Biochemist: The target is a peptidase from Caudoviricetes: MGKHAKPKKSAIRAATVAGTLGTTLGLALVAPSDAQAATYKGPEALKVVAAQKGDWYKWGATGPSRFDCSGLMLYSFKKVGKTIPRTTNEQYNKATKISAGNRRVGDLVFLYSGTNEYHVMMYAGSGYVWHAPRTGERVKKERLWTSHVRYGRL

The starting minibinder is: EEVVTLEEAFEIAKKLNLDRLIVFTPKGFKPFSKATKEKAEKFLKKLESGKVKSVRMIDKKGNQYHFAKENGKIVVEARLR

Predicted structure:
């Protein structure tokens, strides 16, 4: 008589992000959110973001020489073959929602107020982010200074 | 993108059904989830004087109005939802 033990893991990833242990043994499978993106390009896009270091911020700009926050992300993903939405809110809405503990290099990091995601950055590992910060500043890497953020993966 | 005077920026702010403001300072980002016309005018004055870098006004429909100072002039650009 085996014990038919259970499956605490059965619903985990499947319930929130995917997994499929319910139907398949998705235990070792990458969460469908990553697989359903078909082509996770965040780490490649991060290299493009970093290459824009020093470029000036400009509201409404999507490159190649000036960017707003979401325009930098759009430009960088486009360079690696992935089209993402233009605005910060739309980028968050399309992204797979990621917990802080599951964040990875190339994930997007969103500042928000209520339901408004008003700024987006890209996680660079070790608590750092890249972004186009604001008028009068340049694309830069800096330590993420707040935990009041949402993470998304495109 | 449109160049406006401070008074024209005030008139734009008065017409908006404001929901929130995001103020971009030299040192950070200051969101206000209870936007008022008085607060909007206060920060537009600070934009004119150079004490803040830009002001983003968001109306209840989600339209965004970004005010910045470029070449000594206030400019505004909208992103309609």
């Amino acid at each position: 008589m085996g014990k038919h033990a259970k499956p605490k893991k059965s619903a985990i990833r499947a319930a929130t992000v995917a997994g499929t242990l319910g139907t398949t043994l998705g235990l070792a499978l990458v969460a469908p959110s990553d697989a359903q993106a078909a082509t996770y390009k965040g780490p490649e896009a991060l290299k493009v973001v970093a290459a824009q270091k020093g470029d000036w911020y400009k509201w409404g700009a999507t490159g190649p020489s000036r960017f707003d926050c979401s325009g930098l992300m759009l430009y960088s993903f486009k360079k690696v073959g992935k089209t993402i939405p233009r605005t910060t809110n739309e980028q968050y809405n399309k992204a797979t929602k990621i917990s802080a503990g599951n964040r990875r290099v190339g994930d997007l990091v969103f500042l928000y107020s209520g339901t408004n995601e008003y700024h987006v950055m890209m996680y660079a590992g070790s608590g750092y982010v890249w972004h186009a910060p604001r008028t009068g500043e340049r694309v830069k890497k800096e330590r993420l200074w707040t935990s009041h953020v949402r993470y998304g993966r495109l | 993108e449109e160049v406006v005077t401070l008074e024209e920026a005030f008139e734009i702010a008065k017409k908006l059904n404001l929901d929130r403001l995001i103020v971009f300072t030299p040192k950070g980002f200051k969101p206000f989830s209870k936007a008022t016309k008085e607060k909007a005018e206060k920060f537009l004055k600070k934009l004119e004087s150079g004490k803040v870098k830009s002001v983003r006004m968001i109306d209840k429909k989600g339209n965004q109005y970004h005010f910045a100072k470029e070449n000594g002039k206030i400019v505004v650009e909208a992103r309609l939802r």

Structural biologist: All the structures and effects on binding here come from computation, not from measurement.

Biochemist: What do the binder replacements Lys53→Asp and Glu70→Met do together?

Structural biologist: They are expected to hurt. Lys53 only grazes the target's Thr135, while Glu70 forms a salt bridge with the target's Lys58. Methionine cannot supply that charge, a plausible cost, but the variant has no reliable pose and neither replacement can be singled out.

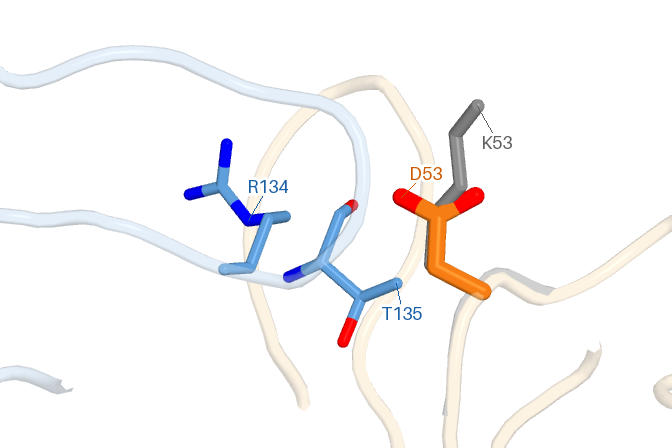
Lys53→Asp, laid onto the earlier design's pose near target Arg134 and Thr135, with the old side chain gray, the new one orange and target residues blue. Dashes in these pictures mark polar contacts in a single prediction; some don't hold up in repeat predictions, and the text doesn't count them.

Biochemist: And Arg56→Lys?

Structural biologist: Predicted affinity decreases. On strand 3, Arg56 lies against the target's Trp59 and hydrogen-bonds to the backbone of its Tyr118. Lysine keeps the charge, so arginine's reach and flat guanidinium group may matter, although the variant's placement is uncertain.

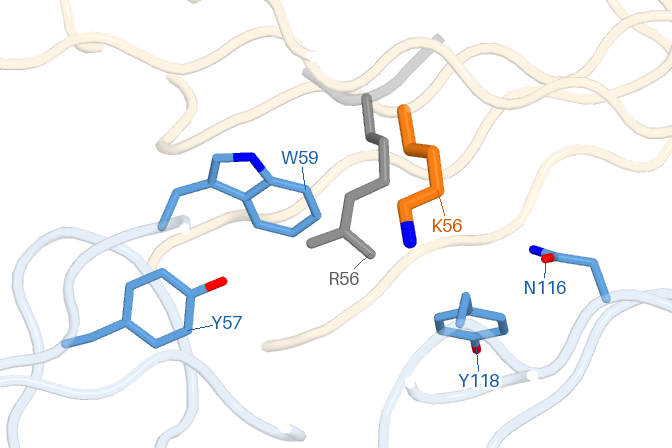
Arg56→Lys, with target Tyr57, Trp59, Asn116 and Tyr118.

Biochemist: How does Gly28→Glu fare?

Structural biologist: It is a predicted gain and becomes the incumbent. Gly28, on strand 2, brushes the target's Arg134, and glutamate makes no lasting contact, so the contacts leave the gain unexplained.

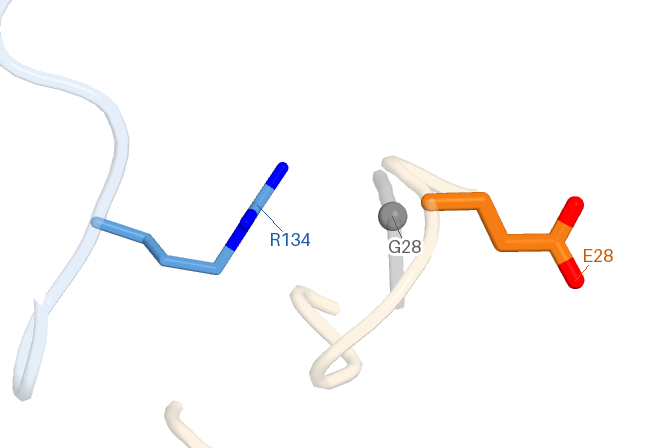
Gly28→Glu, with target Arg134.

Biochemist: What about His66→Ala with Ala78→Val?

Structural biologist: That pair brings a large predicted loss and no dependable pose. His66, on strand 4, rests against the target's Trp59, whereas Ala78 has no stable target contact. Removing the ring is the likelier cause, but valine could contribute.

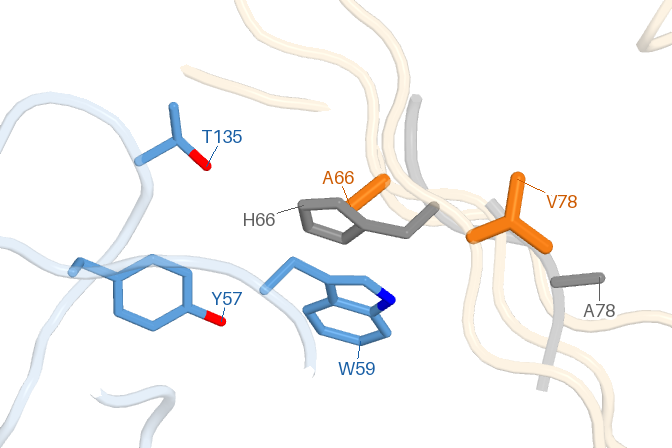
His66→Ala and Ala78→Val, with target Tyr57, Trp59 and Thr135.

Biochemist: Suppose we combine Ser33→Glu and Glu77→Gln.

Structural biologist: Predicted affinity increases sharply, and both enter the incumbent. On strand 2, Ser33 hardly reaches the target's Ser113, but the longer glutamate hydrogen-bonds to it and to the backbone of neighboring Gly114. Gln77, on strand 5, sheds a charge and keeps glutamate's contact with the target's Trp59, while binder Arg56 loses its contact with that ring. The new hydrogen bonds are an appealing explanation, though neither replacement is isolated.

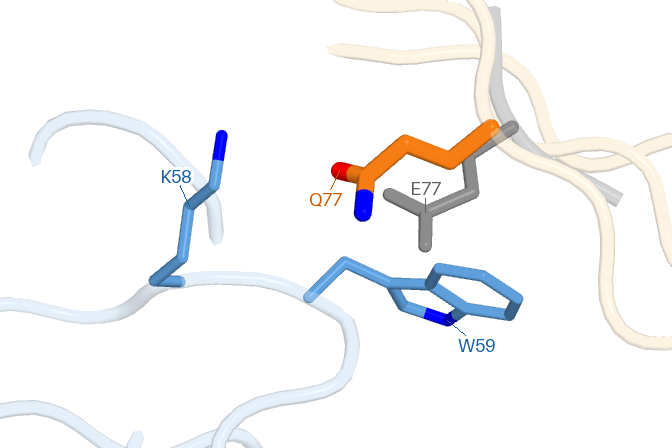
Glu77→Gln, with target Lys58 and Trp59.

Biochemist: What happens with Ala68→Leu?

Structural biologist: It is predicted to be strongly deleterious. In the starting model, this strand 4 alanine sits against the target's Thr135. Leucine may be too bulky there, though without a trustworthy pose that remains an inference.

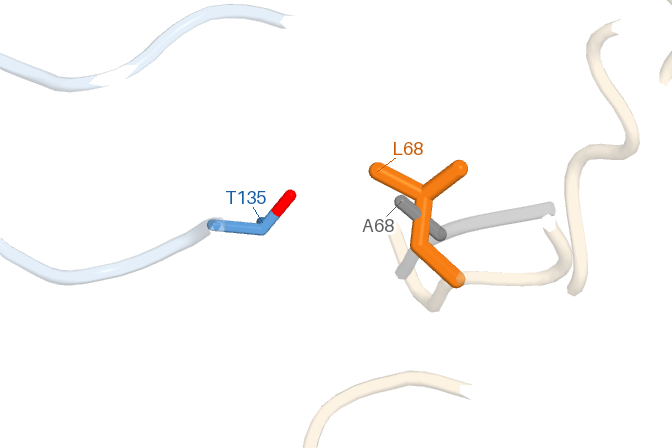
Ala68→Leu, with target Thr135.

Biochemist: And Glu33→Lys together with Glu70→Ala?

Structural biologist: The variant underperforms badly in silico and cannot be placed with confidence. Lysine cannot accept the hydrogen bonds that Glu33 makes at the target's Ser113 and Gly114, and alanine cannot pair with its Lys58. Either loss could be responsible.

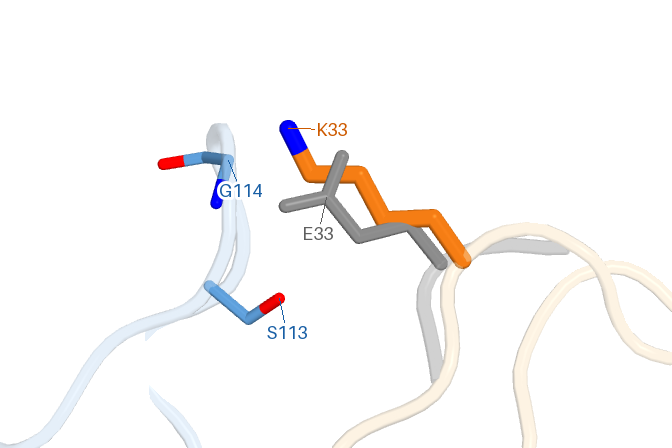
Glu33→Lys, laid onto the earlier design's pose near target Ser113 and Gly114.

Biochemist: How about Arg79→Lys?

Structural biologist: That is expected to hurt considerably. In the incumbent, Arg79 on strand 5 lies against the target's Trp59 and forms a salt bridge with its Asp68, despite the like charge of target Arg86 nearby. Lysine keeps only the tryptophan contact, suggesting that the salt bridge needs arginine's length and geometry.

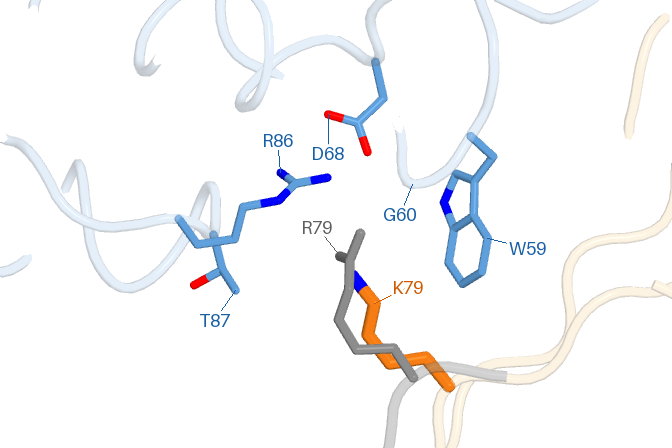
Arg79→Lys, with target Trp59, Asp68 and Arg86.

Biochemist: What comes of Arg20→Phe with Phe29→Tyr?

Structural biologist: The pair is predicted to be beneficial and is carried forward. On strand 1, Phe20 touches the target's Ser113 and Asn116, where arginine in the incumbent touches only Asn116. On strand 2, Phe29 nestles among the target's Leu111, Tyr118, His119, Pro133, Arg134 and Trp145. Tyrosine keeps most of that packing and adds hydrogen bonds to His119, Arg134 and the Pro133 backbone. Its hydroxyl seems suited to this partly polar pocket, but Phe20 may share the credit.

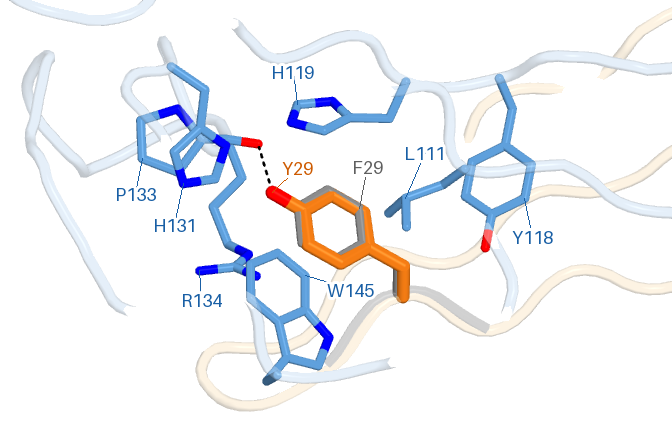
Phe29→Tyr, with target Leu111, Tyr118, His119, Pro133, Arg134 and Trp145.

Biochemist: What do Tyr29→Ile and Lys53→Asn give?

Structural biologist: A predicted loss. Isoleucine still meets the target's Leu111, Tyr118 and His119, but gives up Arg134, Trp145 and all of tyrosine's hydrogen bonds. Asn53, on strand 3, gains contact with target Arg134 and a hydrogen bond to the Thr135 backbone. Binder Arg56 shifts from the target's Tyr118 to its Tyr57 and Trp59, and binder Pro26 loses its backbone hydrogen bond to Arg134.

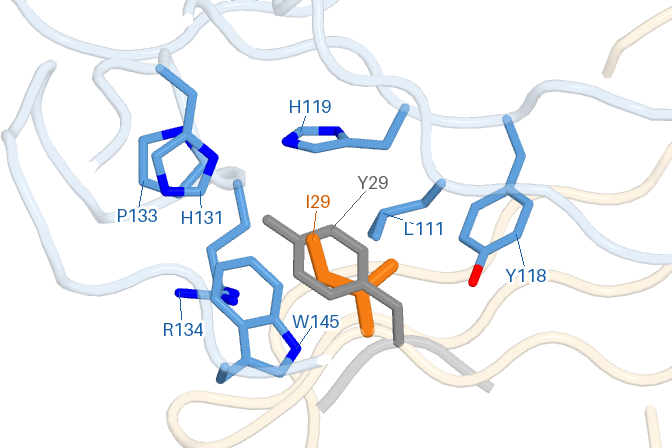
Tyr29→Ile, with target Leu111, Tyr118, His119, Arg134 and Trp145.

Biochemist: And Tyr29→Ile alone?

Structural biologist: Predicted affinity decreases steeply. The same pocket contacts vanish, and binder Arg56 again trades the target's Tyr118 for Tyr57. A short, branched side chain apparently cannot stand in for the ring and hydroxyl. The milder loss in the previous variant suggests that Asn53 partly compensates.

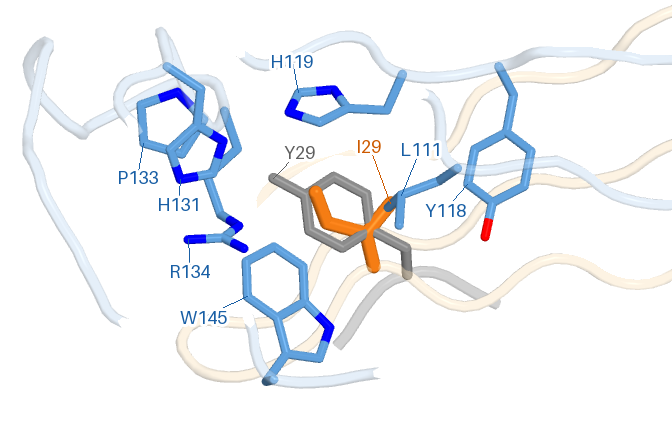
Tyr29→Ile, with target Tyr118, His119, Pro133, Arg134 and Trp145.

Biochemist: What if Pro26→Arg accompanies Tyr29→Ile?

Structural biologist: That variant falls far behind the incumbent in silico. Pro26, in a loop, makes a backbone hydrogen bond to the target's Arg134, whereas arginine only skims Arg134 and Glu137. Ile29 shows the same deficits as before and is costly alone, so arginine's own effect is unclear.

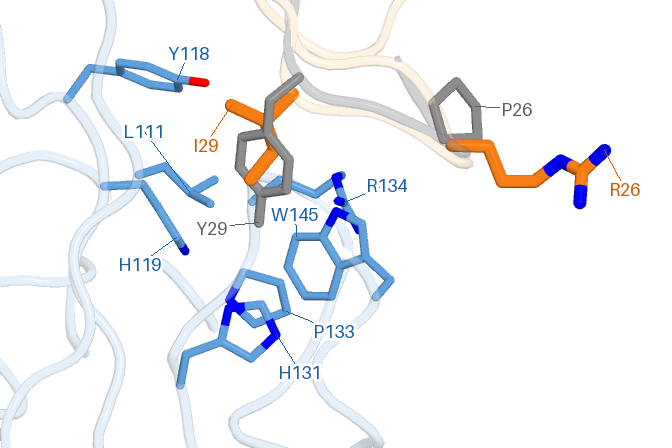
Tyr29→Ile and Pro26→Arg, with target Tyr118, His119, Arg134 and Trp145.

Biochemist: How does Phe24→Glu with His66→Ala turn out?

Structural biologist: The predicted loss is large, and the pose is unresolved. Two rings go at once: Phe24 on strand 1, which lies against the target's Arg134, and His66, which meets its Trp59. This variant cannot apportion the cost.

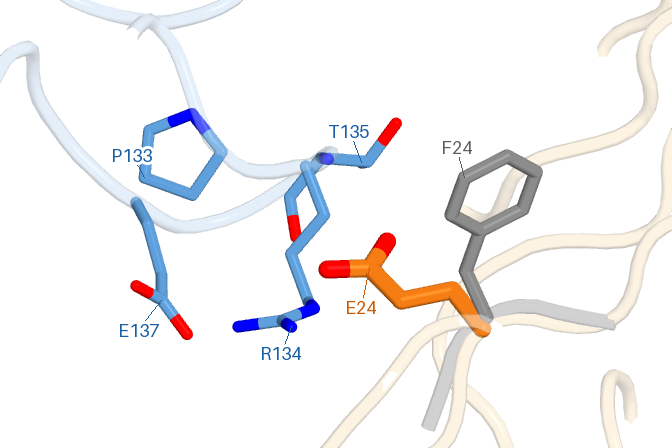
Phe24→Glu, laid onto the earlier design's pose near target Pro133, Arg134, Thr135 and Glu137.

Biochemist: And Phe24→Glu by itself?

Structural biologist: It too is expected to hurt greatly. Glutamate touches the target's Arg134 and gains hydrogen bonds to its Thr135. However, binder Thr25 and Pro26 lose their backbone hydrogen bonds to Arg134, and binder Glu1 loses its salt bridge to target Lys58. The ring may hold Arg134 where the binder's backbone can engage it, which an opposite charge seemingly does not.

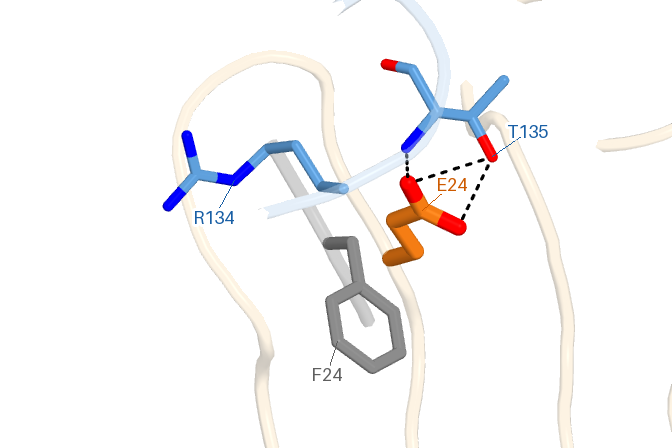
Phe24→Glu, with target Arg134 and Thr135.

Biochemist: What does Arg56→Pro do?

Structural biologist: It is predicted to be highly deleterious, with no credible pose. Proline cannot reproduce arginine's hydrogen bond to the target's Tyr118 backbone, and it may also distort strand 3, since it lacks a backbone NH.

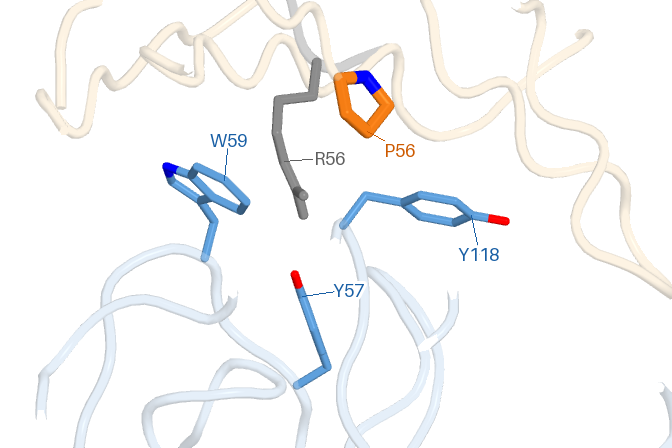
Arg56→Pro, with target Tyr57, Trp59 and Tyr118.

Biochemist: And Lys27→Glu?

Structural biologist: It underperforms in silico. This loop lysine has only a glancing contact with the target's Arg134, and glutamate has no steady one, so the contacts offer little explanation.

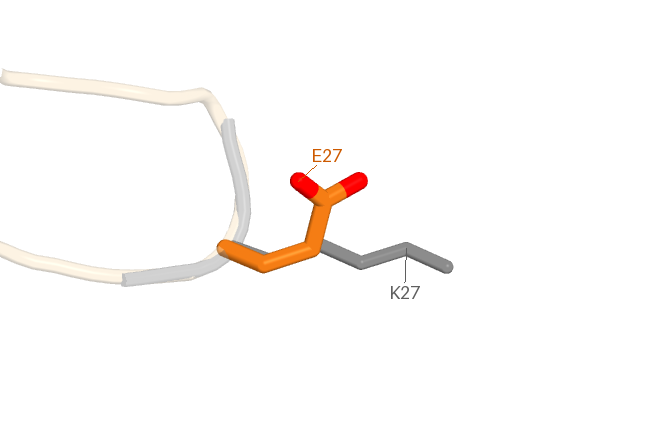
Lys27→Glu, with no target residue close enough to be drawn.

Biochemist: Which design comes out best overall?

Structural biologist: The incumbent carrying Arg20→Phe, Gly28→Glu, Phe29→Tyr, Ser33→Glu and Glu77→Gln, which far outperforms the start in silico and has a confidently modelled interface. Its sequence is: EEVVTLEEAFEIAKKLNLDFLIVFTPKEYKPFEKATKEKAEKFLKKLESGKVKSVRMIDKKGNQYHFAKENGKIVVQARLR

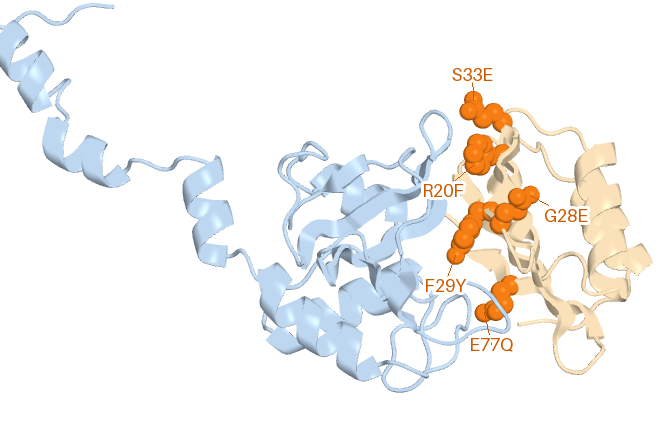
The final complex, with the target pale blue, the binder pale orange and side chains that differ from the start as orange spheres.

Biochemist: So what does this target want from a binder?

Structural biologist: The predictions favor tyrosine at binder position 29, filling the pocket between the target's Leu111, Tyr118, His119, Arg134 and Trp145, and phenylalanine at 24 against target Arg134, which the binder backbone at 25 and 26 also engages. They favor arginine at 56 and 79, reaching the target's Tyr118 backbone and Asp68, and a small side chain at 68.

Less certainly, because these change only in pairs, they favor Phe20 and Glu33 near the target's Ser113, His66 and Gln77 against its Trp59, and Glu70 beside its Lys58. Glu28 and Lys27 are preferred for reasons the contacts do not reveal. The predictions disfavor lysine in place of either key arginine, proline at 56, leucine at 68, and trading the rings at 24 and 29 for glutamate and isoleucine, respectively.